# Reworking a helical minibinder against an FBD domain-containing protein

A loop tryptophan, with aspartates nearby, was the most distinctive residue at this site on the target, an FBD domain-containing protein from the 50 kb inversion clade. The starting design was a 76-residue minibinder that laid its first helix across that loop and the neighbouring surface.

Target sequence: MKEFTYCGDGISQAIILSDKSSAHNASANIILRSHGFGMSIVQETRSCVCLLLKQFSQVKCIKFNGSEVLTQPNVAVLPNYAMLSHLELGYVSVKVLLGLLKKTPVLHTLIFQGILKFDQELLNSASVPDCLTSTLQVVKFGNVDGSDHELFLAKFFMENGKVLERMSFSVISWYDEELIEEFKEKLYSFKKGVSFAILEFRY

Starting binder: PSLVEIAFILESLYEMESYWRDKLERFIKYMKRRGASEGVIESDERELQFLENTLKSIERQLEIINEEYEEVKARQ

Predicted structure:
Amino acid sequence: MKEFTYCGDGISQAIILSDKSSAHNASANIILRSHGFGMSIVQETRSCVCLLLKQFSQVKCIKFNGSEVLTQPNVAVLPNYAMLSHLELGYVSVKVLLGLLKKTPVLHTLIFQGILKFDQELLNSASVPDCLTSTLQVVKFGNVDGSDHELFLAKFFMENGKVLERMSFSVISWYDEELIEEFKEKLYSFKKGVSFAILEFRY
Amino acid sequence: PSLVEIAFILESLYEMESYWRDKLERFIKYMKRRGASEGVIESDERELQFLENTLKSIERQLEIINEEYEEVKARQ
């Protein structure tokens, strides 16, 4: 069982895996470091990352720290990840996240470091990805500070996650105690009659 | 790159910079409540102003791109 690992400031050249290497990888781990991105560097890295991700359609696990470079059109052209059960992301927009969830029909575990600000209306009009009703059991939020869009997304997972067993929130170390308590109160109030998932808060 | 591609990139950058602006605002508030040193707060507040100026610049660029796109579309 093999893992592909890439770590760099960006990707400036296409990475093409051999057919033999692609077939043998069970997981992919891609780490892009934040570094002064110009528009052309971001676009080049985005293109190369998309090309690289397309080659992992058969893996069970993807970890992608640097997912903020993706846009919704990039995700739309990705293949179906028919075997992907574990997805870890960095910072991600809700449009990209929903697009990835639609490409991962058997996803069991979703982890992200942060969710970018979004208009709540995006979730109201969104079609529900298949994995939420069938396989998604664990969702982990990183760097939680109690913002409204974190709450909106958590409510979306509780409302639509028919097999959701656990939703974990890793609270940011410099949190506002009052805001986090309000966040927790709103979540537990919403959870009543909606979801049986266990809510966990990690400090 | 096309106007549409540039707009997607700018929107992505706006979402990311807005996220960090909001996080930095909360961090500064936290530091003030904990009595952080004057020098640390000044540096963070300067970074906050830089982020706000960056967001305004991206908004202006998006307005320009959207106007250009509508002009091109209207000619077709």

All structures and binding outcomes here were computed predictions, with no affinity measurements to back them.

## 1. Ile9→Glu and Glu15→Phe

Combining Ile9→Glu with Glu15→Phe gave a predicted loss against the starting design. Binder Ile9 had rested against target Met39 and Gln43, whereas Glu9 hydrogen-bonded to Gln43 and formed a salt bridge with target Arg46. Phe15 kept the contact with target Leu116 and added Lys117.

Elsewhere, binder Ser12 lost its hydrogen bond to the backbone of target Glu68, and binder Met16 and Lys23 came away from target Tyr91 and Ile172, respectively. Those losses may have outweighed the new contacts. The starting design remained the parent, meaning the best design so far.

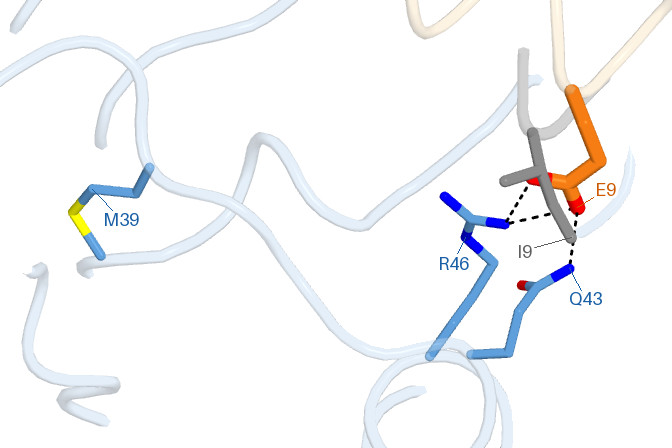
Binder Ile9→Glu beside target Met39, Gln43 and Arg46, with the old side chain in gray, the new one in orange and the target residues in blue. Throughout, dashed lines are the polar contacts of just the one model drawn; the text follows the consensus of the predictions, so the two can differ.

## 2. Ile9→Lys and Glu15→Ile

The variant carrying Ile9→Lys and Glu15→Ile was a far poorer predicted binder and was dropped. It could not be placed reliably on the target, so there were no new contacts to read. A lysine replacing the isoleucine beside target Met39 and Gln43 might have been repelled by nearby Arg46, but Ile15 could also have contributed.

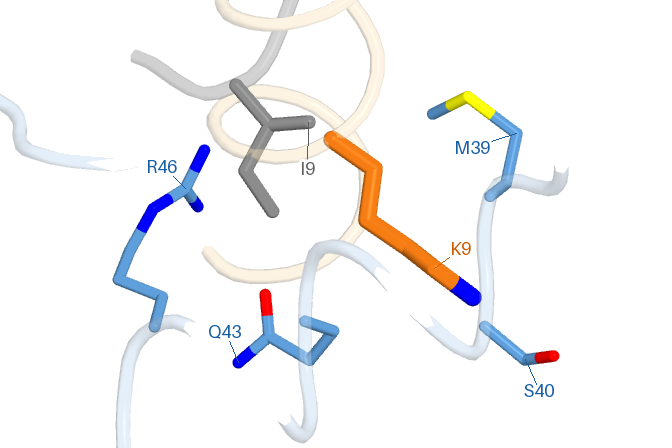
Binder Ile9→Lys with target Met39, Ser40, Gln43 and Arg46.

## 3. Met16→Ala and Phe27→Leu

With Met16→Ala and Phe27→Leu, the design underperformed in silico, and the parent stood. Binder Met16 had lain against target Glu68, Tyr91 and Leu116, and binder Phe27 against the loop tryptophan, Trp174. Both changes shrank a hydrophobic side chain and plausibly reduced the buried surface, although the variant's binding geometry was too uncertain to confirm this.

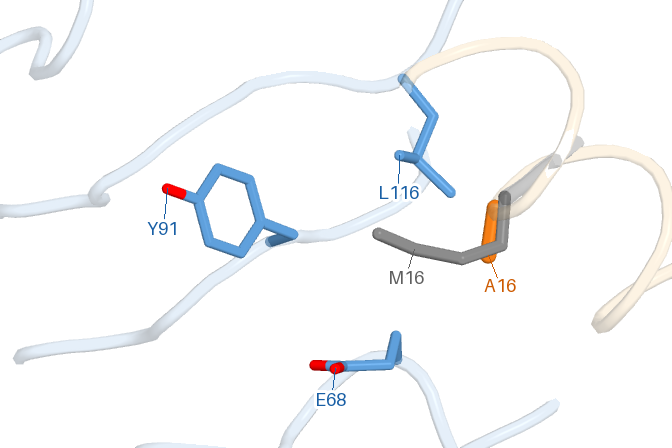
Binder Met16→Ala among target Glu68, Tyr91 and Leu116.

## 4. Asp22→Asn and Arg26→Tyr

Asp22→Asn plus Arg26→Tyr produced a large predicted loss. Binder Asp22 had only grazed target Lys117. Arg26 had been much more involved, forming a salt bridge with target Asp145, hydrogen-bonding to its backbone and lying against Ser147 and Trp174.

No dependable model of the complex emerged. Tyrosine cannot supply a positive charge to Asp145, which made position 26 the likelier cause. Neither change was kept.

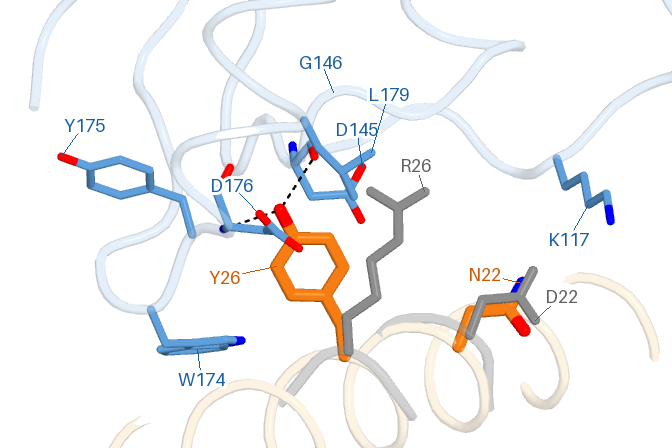
Binder Arg26→Tyr and Asp22→Asn, with target residues including Lys117, Asp145, Trp174 and Asp176.

## 5. Leu13→Asp and Glu17→Asn

Leu13→Asp and Glu17→Asn together brought a predicted gain, and this variant became the parent. Neither original residue had held a consistent contact with the target. Asp13 still had none in this model, and Asn17 merely brushed target Gly38.

The differences lay mostly elsewhere. Binder Trp20 and Glu47, the latter on the second helix, now met target Phe37, and binder Ile9 exchanged target Gln43 for Arg46. Binder Leu10 left target Met39, and the Ser12 hydrogen bond disappeared. The helix may have settled differently, but direct contacts at the changed positions did not explain the gain.

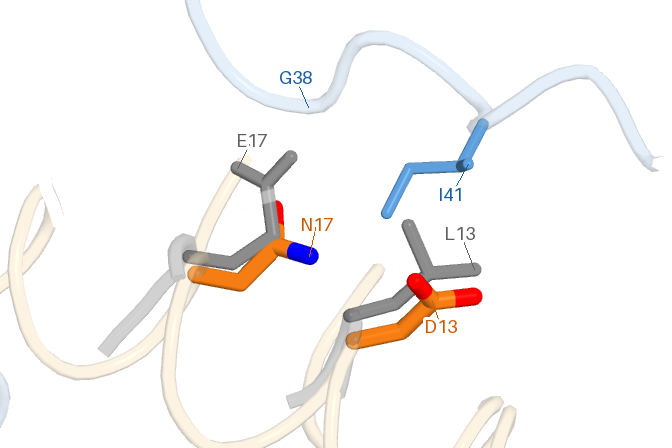
Binder Leu13→Asp and Glu17→Asn with target Gly38 and Ile41.

## 6. Met16→Val

Met16→Val alone left predicted binding about level, so methionine stayed. Where Met16 had pressed against target Glu68 and Leu116, the shorter valine only skimmed those residues and Met39. Close packing here therefore seemed dispensable. The loss in variant 3 may have come from trimming all the way to alanine, from Phe27→Leu, or from both.

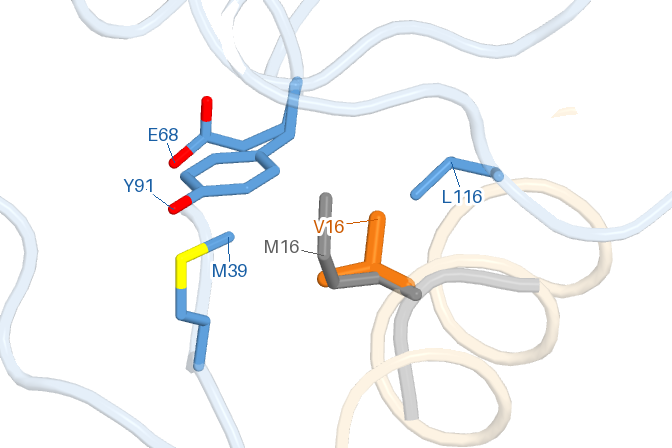
Binder Met16→Val with target Met39, Glu68, Tyr91 and Leu116.

## 7. Ser18→Glu and Arg26→Lys

The variant with Ser18→Glu and Arg26→Lys outperformed the parent in silico, and both changes were carried forward. Binder Ser18 had lacked a stable partner, but the longer, acidic Glu18 reached target Lys117 and formed a salt bridge, while binder Asp22 lost its own bridge to that lysine.

Lys26 gave up arginine's backbone hydrogen bond but kept the salt bridge to target Asp145 and the contact with Trp174. Binder Arg33 also gained packing against target Asp176. The new charge pair was a plausible source of the gain, though neither change was tested alone.

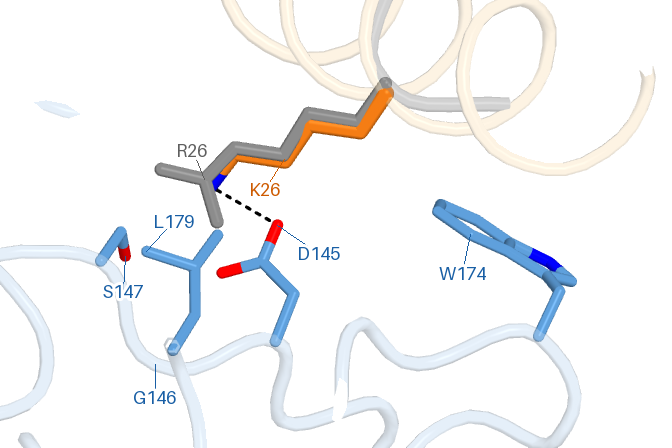
Binder Arg26→Lys beside target Asp145, Ser147 and Trp174.

## 8. Phe8→Tyr

Phe8→Tyr made no appreciable difference to predicted binding and was not adopted. Binder Phe8 had sat against target Pro73, and tyrosine preserved that ring contact while extending to Gln72. Binder Lys26 also picked up a hydrogen bond to target Ser147. These additions apparently counted for little, perhaps because polar groups at a surface are already well satisfied by water.

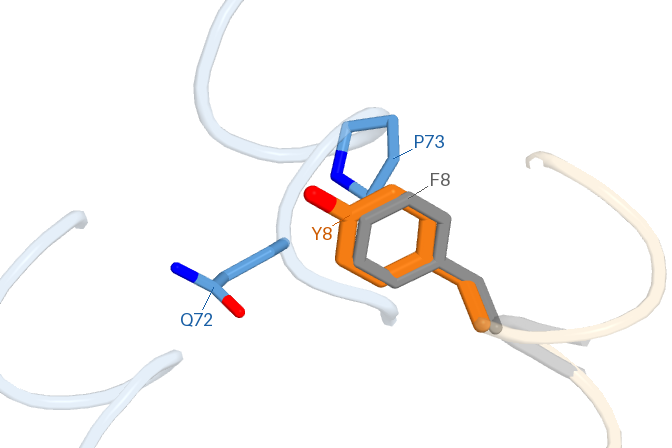
Binder Phe8→Tyr next to target Gln72 and Pro73.

## 9. Phe8→Leu and Lys26→Glu

Pairing Phe8→Leu with Lys26→Glu made a much poorer predicted binder, which was discarded. Leu8 still touched target Pro73, but Glu26 no longer engaged target Asp145 or Trp174. Binder Glu18 also lost target Lys117, and binder Tyr19 lost target Ile115.

Charge reversal was the likelier explanation, since a carboxylate now stood where a cation had paired with Asp145. That reading agreed with variant 4, although a cost from Leu8 could not be excluded.

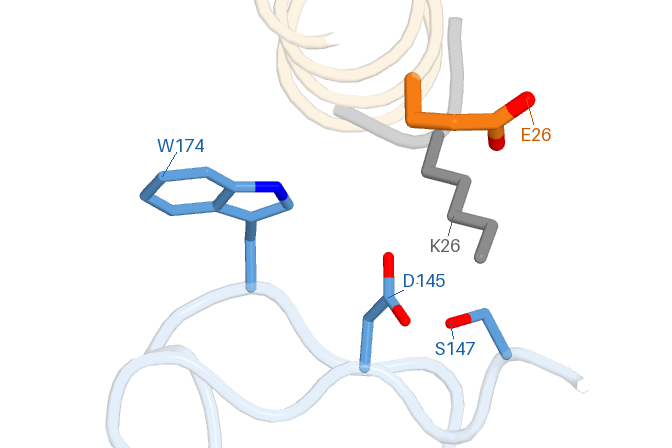
Binder Lys26→Glu with target Asp145, Ser147 and Trp174.

## 10. Tyr19→Phe and Phe27→Lys

Tyr19→Phe with Phe27→Lys led to a large predicted loss, leaving the parent in place. Binder Tyr19 had fitted against target Tyr91, Ile115 and Leu116, and without its hydroxyl the ring no longer contacted Ile115. Lys27 still lay against target Trp174, but offered a flexible, charged chain in place of an aromatic face.

Binder Met16 also parted from target Tyr91 and Leu116, and binder Ile9 from target Arg46. Either change, or both, could have loosened the helix.

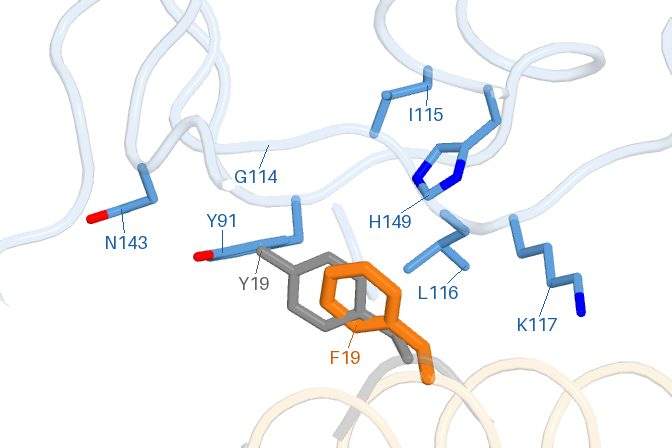
Binder Tyr19→Phe among target residues including Tyr91, Ile115 and Leu116.

## 11. Glu15→Leu

Glu15→Leu on its own yielded a better predicted binder, which became the parent. Both side chains contacted target Leu116, but leucine gave it a nonpolar partner, probably avoiding the cost of partly burying a carboxylate. Binder Phe8 additionally reached target Gln72, and binder Glu11 formed a salt bridge with target Lys95. The gain came even though binder Glu18 lost its salt bridge to target Lys117.

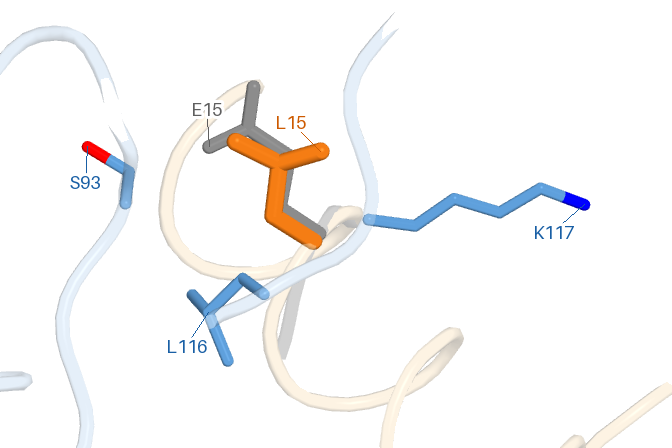
Binder Glu15→Leu beside target Ser93, Leu116 and Lys117.

## 12. Tyr30→Trp

Tyr30→Trp was essentially neutral in silico, and the parent kept its tyrosine. Either ring leaned on target Trp174, and the larger indole found no additional partner. Tyrosine seemed to cover the useful surface already.

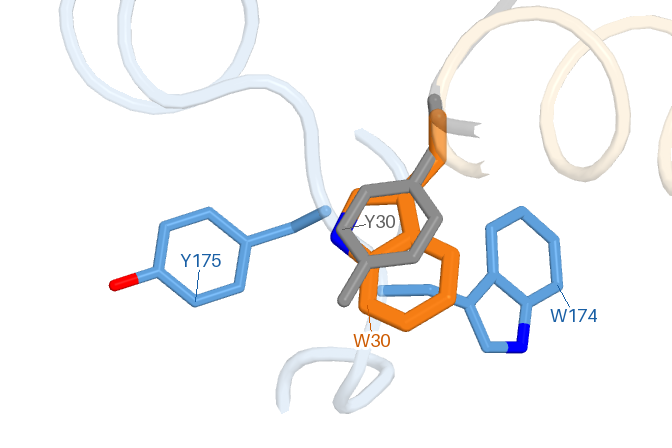
Binder Tyr30→Trp with target Trp174 and Tyr175.

## 13. Glu18→Asp and Tyr19→Leu

Carrying Glu18→Asp and Tyr19→Leu, this variant underperformed in silico and was set aside. Asp18 restored a salt bridge to target Lys117, while Leu19 held target Tyr91 and Leu116 but missed Ile115. Binder Lys23 lost its packing against target Asp145 and Ile172. Like charges also drew close, with binder Arg21 near target Lys117 and binder Asp22 near target Asp145.

Both replacements of Tyr19 had thus lost Ile115 and accompanied a predicted loss. This suggested a preference for tyrosine, though each came with a second change.

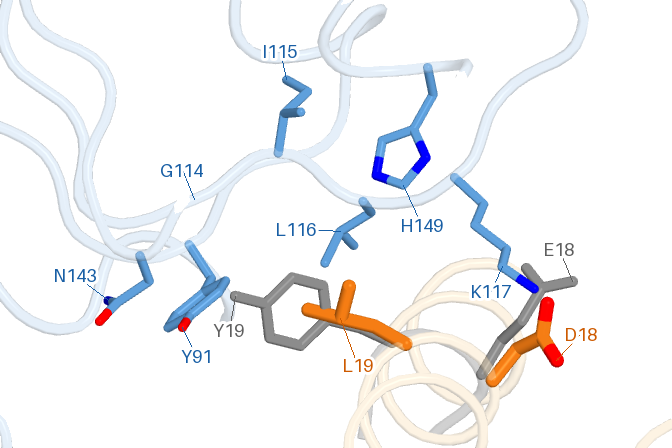
Binder Tyr19→Leu and Glu18→Asp with target residues including Tyr91, Ile115, Leu116 and Lys117.

## 14. Leu15→Glu and Lys26→Arg

Leu15→Glu and Lys26→Arg, both returns to starting residues, gave a predicted loss and were not retained. Glu15 made only glancing contact with target Ser93 and Leu116, and the bridge from binder Glu11 to target Lys95 vanished. Arg26 kept lysine's contacts and regained the hydrogen bond to the backbone of target Asp145. Read alongside variant 11, this pointed to position 15 as the probable cause.

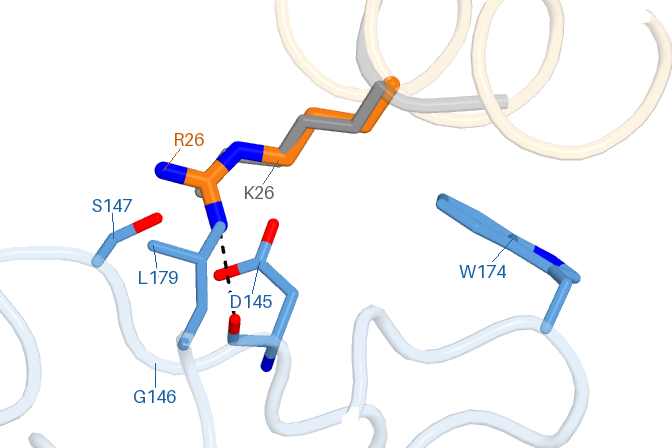
Binder Lys26→Arg near target Asp145, Ser147 and Trp174.

## 15. Ser12→Gly and Trp20→Asn

With Ser12→Gly and Trp20→Asn, predicted binding was roughly unchanged, so the parent was retained. Gly12 lacked the hydrogen bond to the backbone of target Glu68, which Ser12 had recovered in the parent. Asn20 gave up tryptophan's contacts with target Phe37 and Tyr91. Either these interactions contributed little, or the renewed salt bridge between binder Glu18 and target Lys117 helped offset their removal.

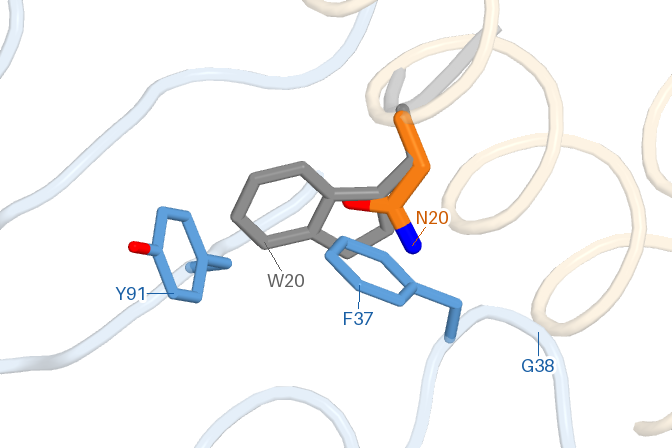
Binder Trp20→Asn with target Phe37, Gly38 and Tyr91.

## The resulting design and the target's preferences

The best design overall was variant 11, which carried Leu13→Asp, Glu15→Leu, Glu17→Asn, Ser18→Glu and Arg26→Lys. It was a far better predicted binder than the start. Its interface was modelled with confidence and included a hydrogen bond from binder Asp13 to target Ser40.

Final binder: PSLVEIAFILESDYLMNEYWRDKLEKFIKYMKRRGASEGVIESDERELQFLENTLKSIERQLEIINEEYEEVKARQ

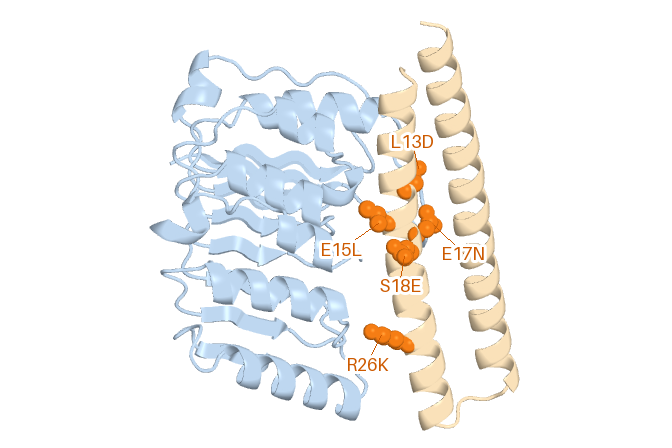
The whole final complex, with the target in pale blue, the binder in pale orange and the side chains that differ from the start as orange spheres.

The predictions favored a helix with a nonpolar middle facing target Tyr91, Ile115 and Leu116. Leucine at binder position 15 had the most direct support, and tyrosine at 19 was supported by paired changes. Farther along, they favored a positive side chain at 26, which joined binder Lys23 in pairing with target Asp145, and aromatic rings at 27 and 30 against target Trp174. Lys23 itself was never varied. Asp13 with Asn17, and Glu18 with Lys26, were favored as pairs.

Valine at 16, larger rings at 8 and 30, and the joint replacement of Ser12 and Trp20 were tolerated without benefit. The predictions argued against glutamate at 15 and, less conclusively because other changes came with them, against putting a charge at 9, trimming 16 to alanine, replacing Tyr19 or Phe27, or removing the positive charge at 26.